The target was a bacterial transcriptional repressor, or possibly one domain of it: MAHAKVCRKKKMSCENSTIDALKNIDHRLTPQRLLLLSAIRHSGEHVTVTQIYDEVKTSYPFIDISTVYRNVNILRELRLISEIHRPDGEHLYEWVGTNIHIHTVCRICNSMQEINSQYLDSITEDVLSDFGFKIDVDHLAISGICSACQLESGANSDD

The starting design was a 93-residue minibinder: SSRLAGMSLEELIEEMRRRLREAGKLNEVEITEEKFRPTVEILRALGIKVEGDRIYLTEDDVKKYSREDEIVLASIVYKVARELLRKRKAAQQ

The two are predicted to dock like this:
């Protein structure tokens, strides 16, 4: 994170990071960012940056892909969309909405499951209380093995 | 000061067309195949008042953005106003 690197070398840079964060809050939603956010919401699916671009350019061809990449990153920083990292390294994005949920990703078959964030409530509360760390559940993907792959693993297991 | 806030849907459509033409983007906006139509939700998220089928766009709503974002906003307002007008005419039949 740029703020950590800047703070060590320059005392004023920590204050500048705070001012920049406040300015970002003041200008967080622009017409372009909302257009991209609406396109992500309207898709109803998990989408790549390229898919977002293809959707938006059908109606606003004067917007270029570099602008889409930058604004998607800002929407993620604003926590209006979540980023889902897949085993192949391709990032997917989805609208956060009013139902905050987490994704599990099976490392064997790449299946994904949405789980209500309430299943992490006690963990997030305890980690904050005990370690002062605030977990960002709206950006969380948990790797594991789905029930089908567990069954296959057990079925193929040599006892 | 501008009289944007008092404009009807029809007037707002023509004013957005004028601004898009002045920016050299009207042809791109009008000939583009529309797979996705923006809704009033986008305008409300930007803090623009929309009540029923009326859009209360002000110059303050426009002036707070960069020139590039003003053009995108004009495109959004243009398309939303046209959709609201289309729905109004359909409801009258």
């Amino acid at each position: 994170m740029a703020h950590a690197k800047v703070c060590r070398k320059k005392k004023m840079s920590c204050e500048n990071s705070t001012i920049d964060a406040l300015k970002n809050i003041d200008h967080r939603l622009t017409p372009q960012r909302l257009l991209l956010l609406s396109a992500i919401r309207h898709s109803g699916e998990h989408v790549t940056v390229t898919q977002i671009y293809d959707e938006v350019k059908t109606s606003y061809p004067f917007i270029d892909i570099s602008t889409v990449y930058r604004n998607v990153n800002i929407l993620r920083e604003l926590r209006l969309i979540s980023e889902i990292h897949r085993p192949d390294g391709e990032h997917l994005y989805e609208w956060v909405g009013t139902n905050i949920h987490i994704h599990t990703v099976c490392r064997i078959c790449n299946s994904m499951q949405e789980i209500n964030s309430q299943y992490l409530d006690s963990i997030t509360e305890d980690v904050l209380s005990d370690f002062g760390f605030k977990i960002d559940v709206d950006h969380l993907a948990i790797s594991g093995i789905c029930s089908a792959c567990q069954l296959e693993s057990g079925a193929n297991s040599d006892d | 000061s501008s009289r944007l806030a008092g404009m009807s849907l029809e007037e707002l459509i023509e004013e957005m067309r004028r601004r898009l033409r002045e920016a050299g983007k009207l042809n791109e906006v009008e000939i583009t195949e529309e797979k996705f139509r923006p809704t009033v939700e986008i305008l409300r998220a930007l803090g623009i008042k929309v009540e029923g089928d009326r859009i209360y766009l002000t110059e303050d709503d426009v002036k707070k953005y960069s020139r590039e974002d003003e053009i995108v906003l004009a495109s959004i307002v243009y398309k939303v106003a046209r959709e609201l007008l289309r729905k109004r005419k359909a409801a009258q039949q």

All structures and binding outcomes were predicted from models of the complex, not measured.

The first candidate had arginine in place of Lys25, in a binder loop, and its engagement with the target was predicted to be preserved. The lysine had rested against the target's Phe62, and arginine did the same, plausibly because either long side chain can lie along an aromatic ring. Binder Thr32 also gained a hydrogen bond to the backbone of target Thr58, with no evident benefit. The starting design remained the incumbent.

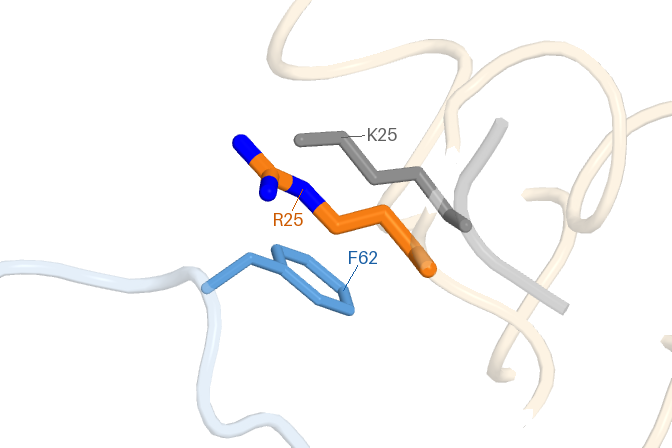
Arginine in place of Lys25 is shown near target Phe62, with the old side chain in gray, the new one in orange and the target residue in blue. Dashes in these pictures mark polar contacts in a single prediction; the discussion ignores those that don't recur across predictions.

With tyrosine in place of Ser75, in the binder's fourth helix, the target was expected to be held more tightly. The serine had touched only target Tyr60, whereas the tyrosine lay against both Ser59 and Tyr60 and hydrogen-bonded to the Ser59 backbone. The binder also shifted. Its Val72 left target Phe62 for Leu35 and Tyr60, its Ile76 moved from Tyr60 to Leu35, and its Lys79 lost a hydrogen bond to the Ser59 backbone. The gain may have come from the ring's longer reach, the new seating or both. This candidate became the incumbent.

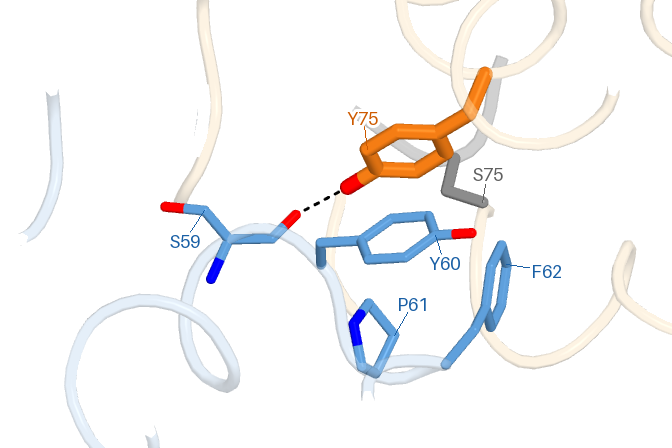
Tyrosine in place of Ser75 is shown with target Ser59, Tyr60, Pro61 and Phe62.

The candidate with alanine in place of Val72, in the same helix, bound better in the prediction. Valine had contacted the target's Pro31, Gln32, Leu35 and Tyr60. Alanine kept Pro31 and Tyr60, and its backbone formed a hydrogen bond with Tyr60, while binder Glu68 lost touch with target Gln32. The smaller side chain may have let Tyr60 approach the helix backbone in this particular design, which need not mean that the site demanded a small residue. The mutation was carried forward.

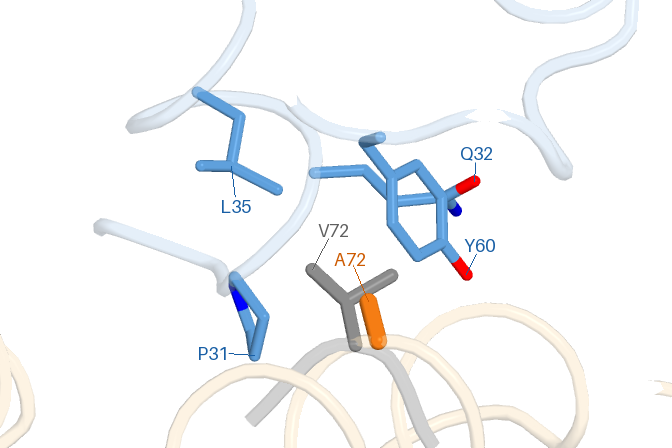
Alanine in place of Val72 is shown with target Pro31, Gln32, Leu35 and Tyr60.

Arginine in place of Lys25 was tried on this new background, and computed binding strength was level with the incumbent's. Either residue leaned on the target's Phe62, and no other contact changed. Lysine was retained.

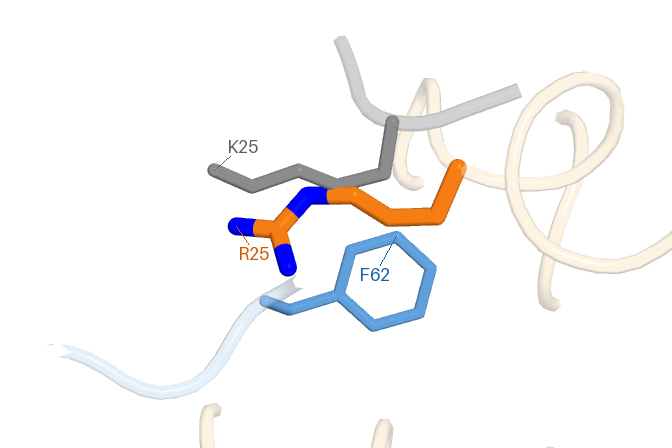
Arginine in place of Lys25 appears beside target Phe62.

When the binder took on glutamate in place of Asp69, in the fourth helix, its predicted engagement was severely impaired. The aspartate had sat against target Pro31 and Gln32, hydrogen-bonding to both the backbone and the side chain of Gln32. Glutamate touched target Thr30 and Pro31 but made neither bond, and binder Tyr65 lost its contact with Thr30. Since the charge was unchanged, the likely cause was length: an extra methylene would carry the carboxylate out of position for those bonds. Asp69 stayed.

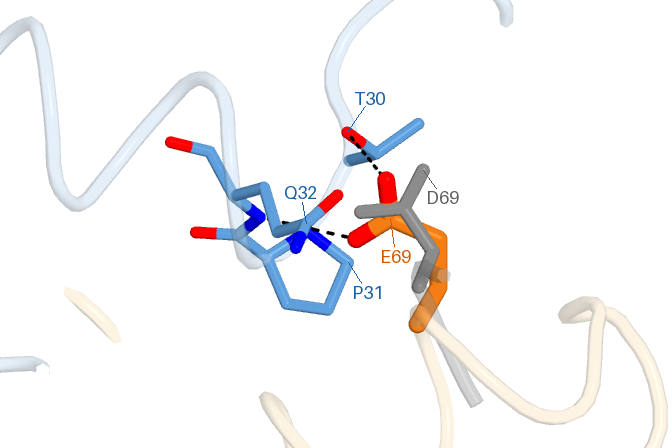
Glutamate in place of Asp69 is shown with target Thr30, Pro31 and Gln32.

The next candidate combined phenylalanine in place of Thr39, in the second helix, with leucine in place of Ile76, in the fourth, and was predicted to hold the target more tightly. Thr39 had made no consistent contact, while the phenylalanine reached target Ser59. Leucine kept the isoleucine's contact with target Leu35 but not with Pro31. Nearby, binder Lys35 gained hydrogen bonds to target Thr58 and Ser59, binder Phe36 left Ser59, and binder Asn27 took over from Glu28 and Val29 against target Phe62. This comparison alone could not apportion the credit, and both mutations passed into the incumbent.

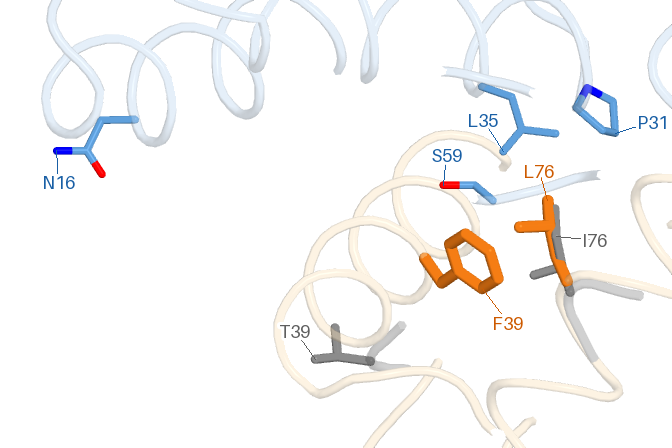
Phenylalanine in place of Thr39 and leucine in place of Ile76 are shown with target Asn16, Pro31, Leu35 and Ser59.

A further candidate with arginine in place of Lys25 bound about as well as the updated incumbent, according to the model. The contact with target Phe62 persisted. A salt bridge between binder Glu68 and target Arg70 disappeared at no clear cost, suggesting that it contributed little. The mutation was not kept.

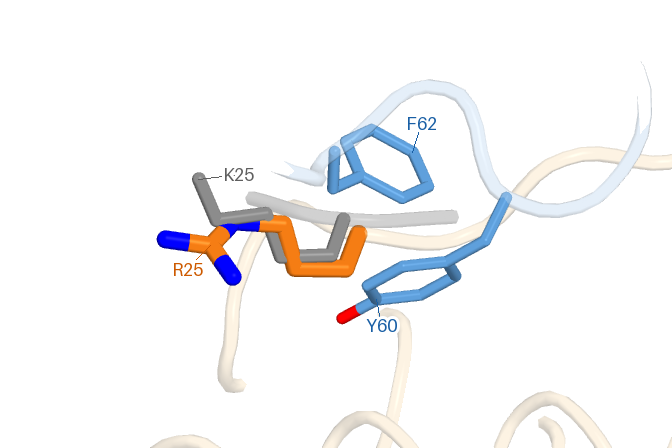
Arginine in place of Lys25 appears with target Tyr60 and Phe62.

Predicted binding strength with isoleucine in place of Tyr65, in a binder loop, was level with the incumbent's. The tyrosine had covered target Thr30 and Pro31, whereas isoleucine found no lasting contact. The ring therefore seemed dispensable despite lying at the interface, but its removal gained nothing and Tyr65 remained.

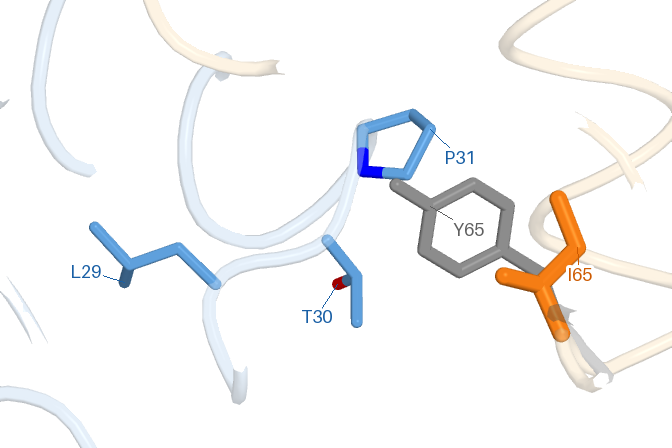
Isoleucine in place of Tyr65 is shown with target Leu29, Thr30 and Pro31.

When the second helix took on glutamate in place of Pro38, modelled engagement was preserved. Proline had touched the target's His42, and glutamate instead lay against the target's Ser38 and hydrogen-bonded to it. A new polar bond must repay the cost of displacing water, which may be why the exchange came out even. The incumbent was unchanged.

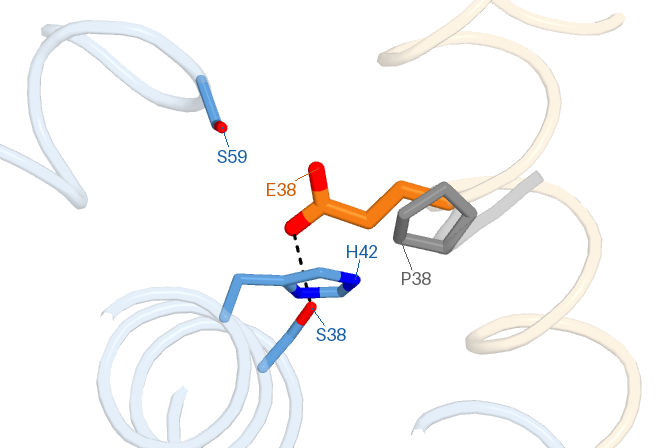
Glutamate in place of binder Pro38 is shown with target Ser38, His42 and Ser59.

With isoleucine in place of Ala72, the target was expected to be held about equally tightly. In the incumbent, the alanine by now touched target Gln32 and Tyr60 and no longer made its backbone hydrogen bond. Isoleucine kept those contacts and added Pro31, while binder Ile42 picked up target Ser38. There was evidently room for a branched side chain, so alanine's earlier advantage may have depended on the surrounding design. Ala72 was retained.

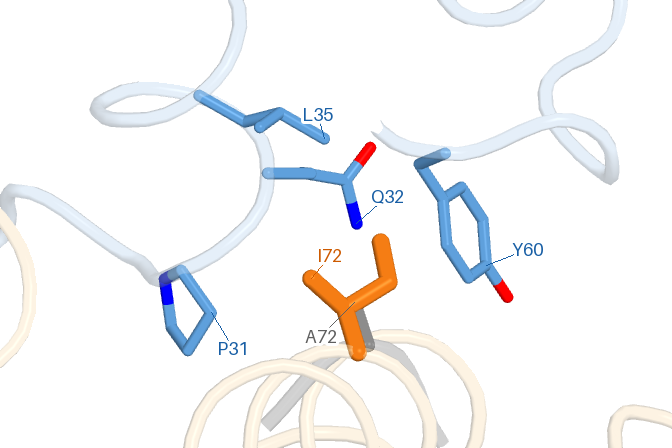
Isoleucine in place of Ala72 appears with target Pro31, Gln32, Leu35 and Tyr60.

The candidate with serine in place of Thr32, in a binder loop, bound about equally in the prediction. Neither residue kept up a contact with the target on this background, so the loss of a methyl group presumably had little to disturb. The incumbent stood.

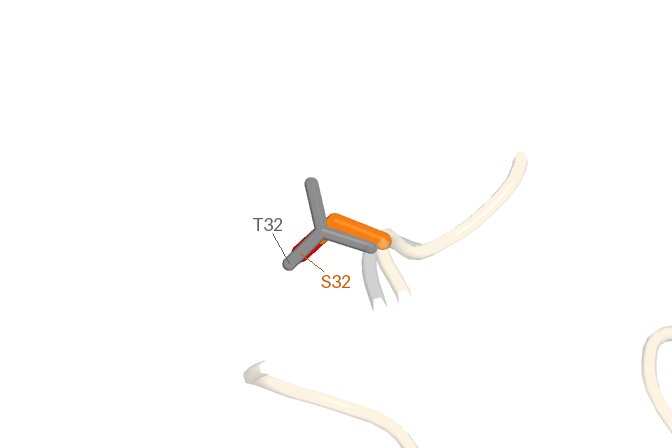
Serine in place of Thr32 is shown with no target residue close enough to be drawn.

For arginine in place of Lys25 together with glutamate in place of Pro38, computed binding strength was level with the incumbent's. Arginine stayed on target Phe62, and glutamate hydrogen-bonded to target Ser38 while also keeping the proline's contact with His42. The salt bridge from binder Glu68 to target Arg70 was again lost. Mutations that had been neutral separately were also neutral together, and neither was adopted.

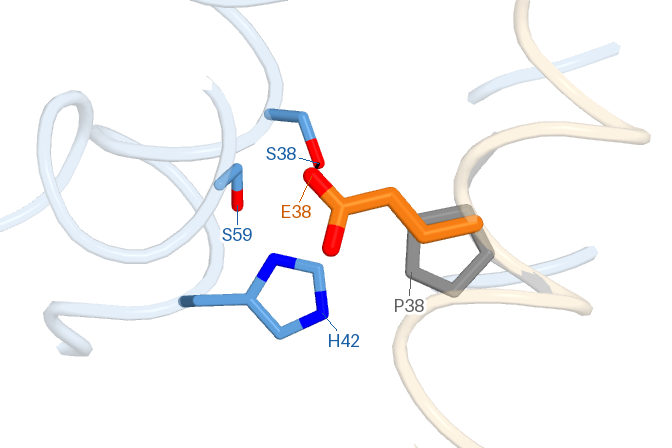
Glutamate in place of binder Pro38 appears with target Ser38, His42 and Ser59.

When the binder took on leucine in place of Tyr65, its engagement was predicted to be preserved. Leucine still reached target Pro31 but no longer Thr30. Binder Glu28 and Val29 replaced Asn27 against target Phe62, and binder Thr32 met target Pro61. Meanwhile, binder Lys35 lost its salt bridge to target Glu55 and its hydrogen bond to Thr58. As with isoleucine, the result suggested that position 65 did not need an aromatic ring. The incumbent kept its tyrosine.

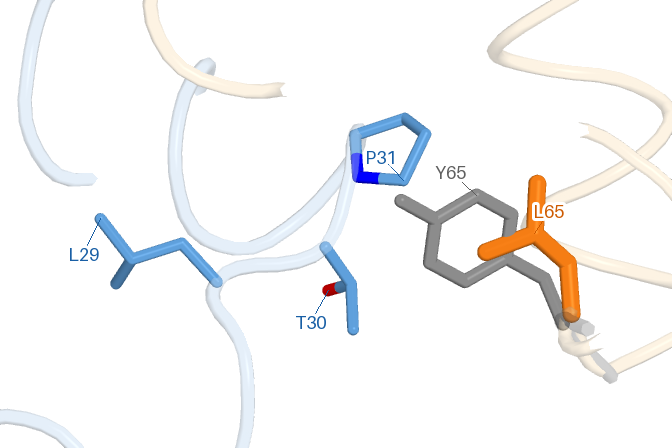
Leucine in place of Tyr65 is shown with target Leu29, Thr30 and Pro31.

With isoleucine in place of Leu76, a return to the starting residue, the modelled hold on the target was about as tight as before. Both isomers contacted target Leu35. Binder Phe39 also reached Leu35, and binder Lys35 lost its hydrogen bond to target Ser59. Because undoing this half of the earlier double mutation cost nothing apparent, the change at position 39 was the likelier source of that gain. Leu76 stayed in the incumbent.

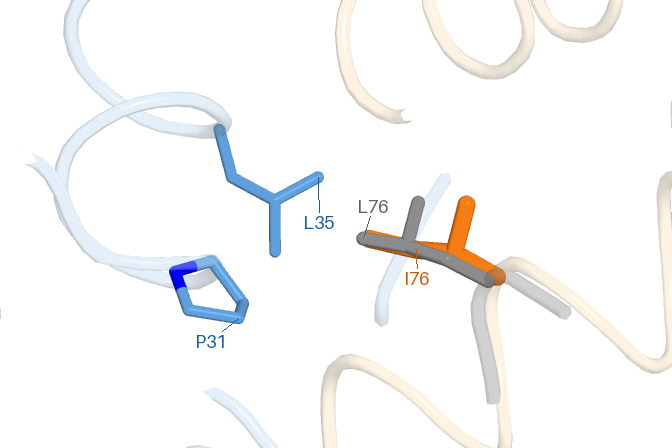
Isoleucine in place of Leu76 appears with target Pro31 and Leu35.

The candidate with histidine in place of Phe39 and valine in place of Ala72 was predicted to bind about equally. Histidine only grazed target Ser59, where phenylalanine had rested against it. Valine added target Pro31 to the contacts with Gln32 and Tyr60, and binder Ile42 gained target Ser38. Another ring may have sufficed at position 39, or the mutations may have offset each other. Neither was carried forward.

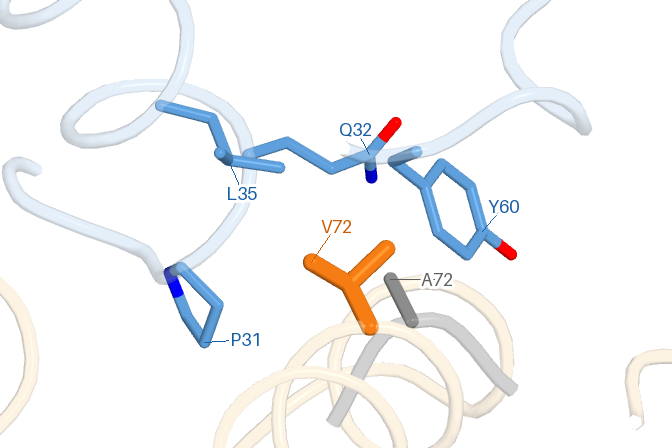
Valine in place of Ala72 is shown with target Pro31, Gln32, Leu35 and Tyr60.

Predicted binding strength with arginine in place of Leu73, in the fourth helix, was far lower than the incumbent's. The leucine had made a nonpolar contact with target Pro31. The mutant could not be placed reliably on the target, so its contacts were unknown. A reasonable inference was that a long, charged side chain could not be accommodated against this hydrophobic patch. Leu73 was kept.

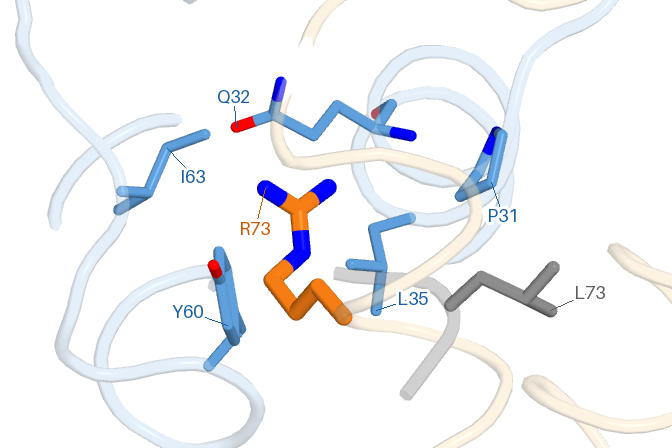
Arginine in place of Leu73 is laid onto the incumbent's pose, with target Pro31, Gln32, Leu35, Tyr60 and Ile63.

When the second helix took on phenylalanine in place of Leu46, computed engagement was impaired. Leucine had fitted against target Thr30, Pro31 and Leu34, and phenylalanine kept all of these while adding Leu29. The contacts alone did not explain the decline, though the rigid, bulkier ring may have matched the surface less well. The mutation was dropped.

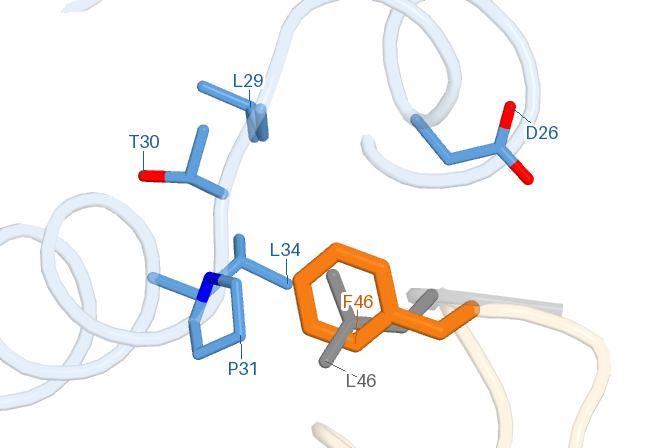
Phenylalanine in place of Leu46 is shown with target Asp26, Leu29, Thr30, Pro31 and Leu34.

With alanine in place of Ile71, in the fourth helix, the target was expected to be held about equally tightly. Both residues merely brushed target Tyr60, so the larger side chain had probably added little. The salt bridge between binder Glu68 and target Arg70 was lost, once more without a clear penalty. The incumbent was unchanged.

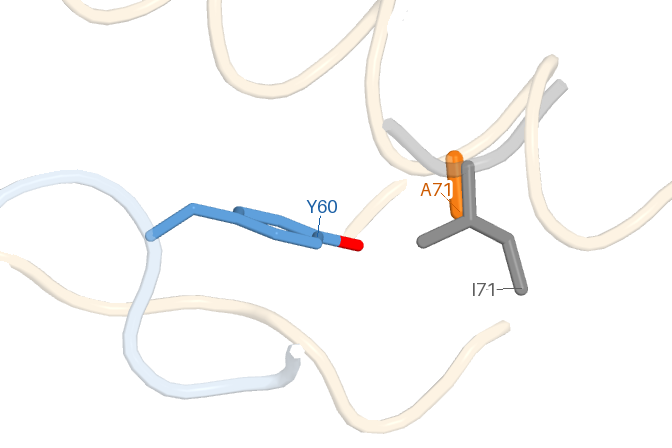
Alanine in place of Ile71 appears beside target Tyr60.

The best design overall carried phenylalanine in place of Thr39, alanine in place of Val72, tyrosine in place of Ser75 and leucine in place of Ile76. It was predicted to bind far better than the starting design, and its interface was modelled with confidence.

Its sequence was: SSRLAGMSLEELIEEMRRRLREAGKLNEVEITEEKFRPFVEILRALGIKVEGDRIYLTEDDVKKYSREDEIALAYLVYKVARELLRKRKAAQQ

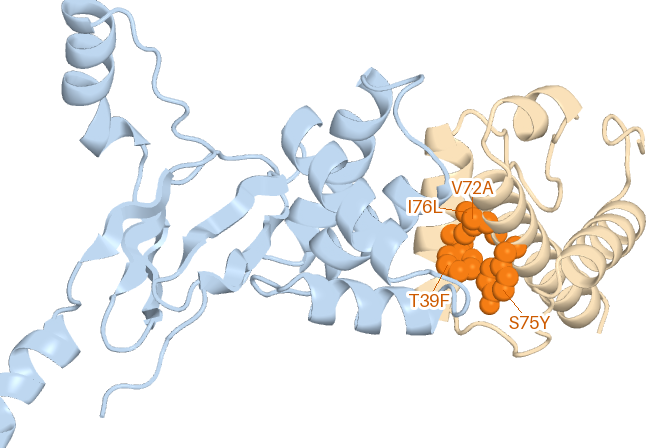
The whole final complex is shown with the target in pale blue, the binder in pale orange and the side chains that differ from the start as orange spheres.

Taken together, the predictions favored a binder that fitted closely around the target's Thr30, Pro31 and Gln32 and covered the neighboring Leu34 and Leu35. The most sensitive binder positions lay there. They favored aspartate at 69, hydrogen-bonded to Thr30 and Gln32, and leucines at 46 and 73, both against Pro31. Either leucine or isoleucine served at binder position 76 against target Leu35. The gains came mainly around the target's Ser59 to Phe62, where the predictions favored tyrosine at binder position 75 and probably a ring such as phenylalanine at 39. Alanine at 72 helped when introduced, although larger aliphatic residues were later tolerated. Binder Lys35, Glu41, Ile42 and Ala45 also met the target, but were never mutated, so their importance was untested.

The substitutions tried at binder positions 25, 32, 38, 65 and 71 made little predicted difference, and extra contacts alone were no assurance of improvement. The changes to avoid, on these predictions, all lay around target Pro31: a longer acid at binder position 69, a long, charged residue such as arginine at 73 and, less severely, an aromatic ring at 46.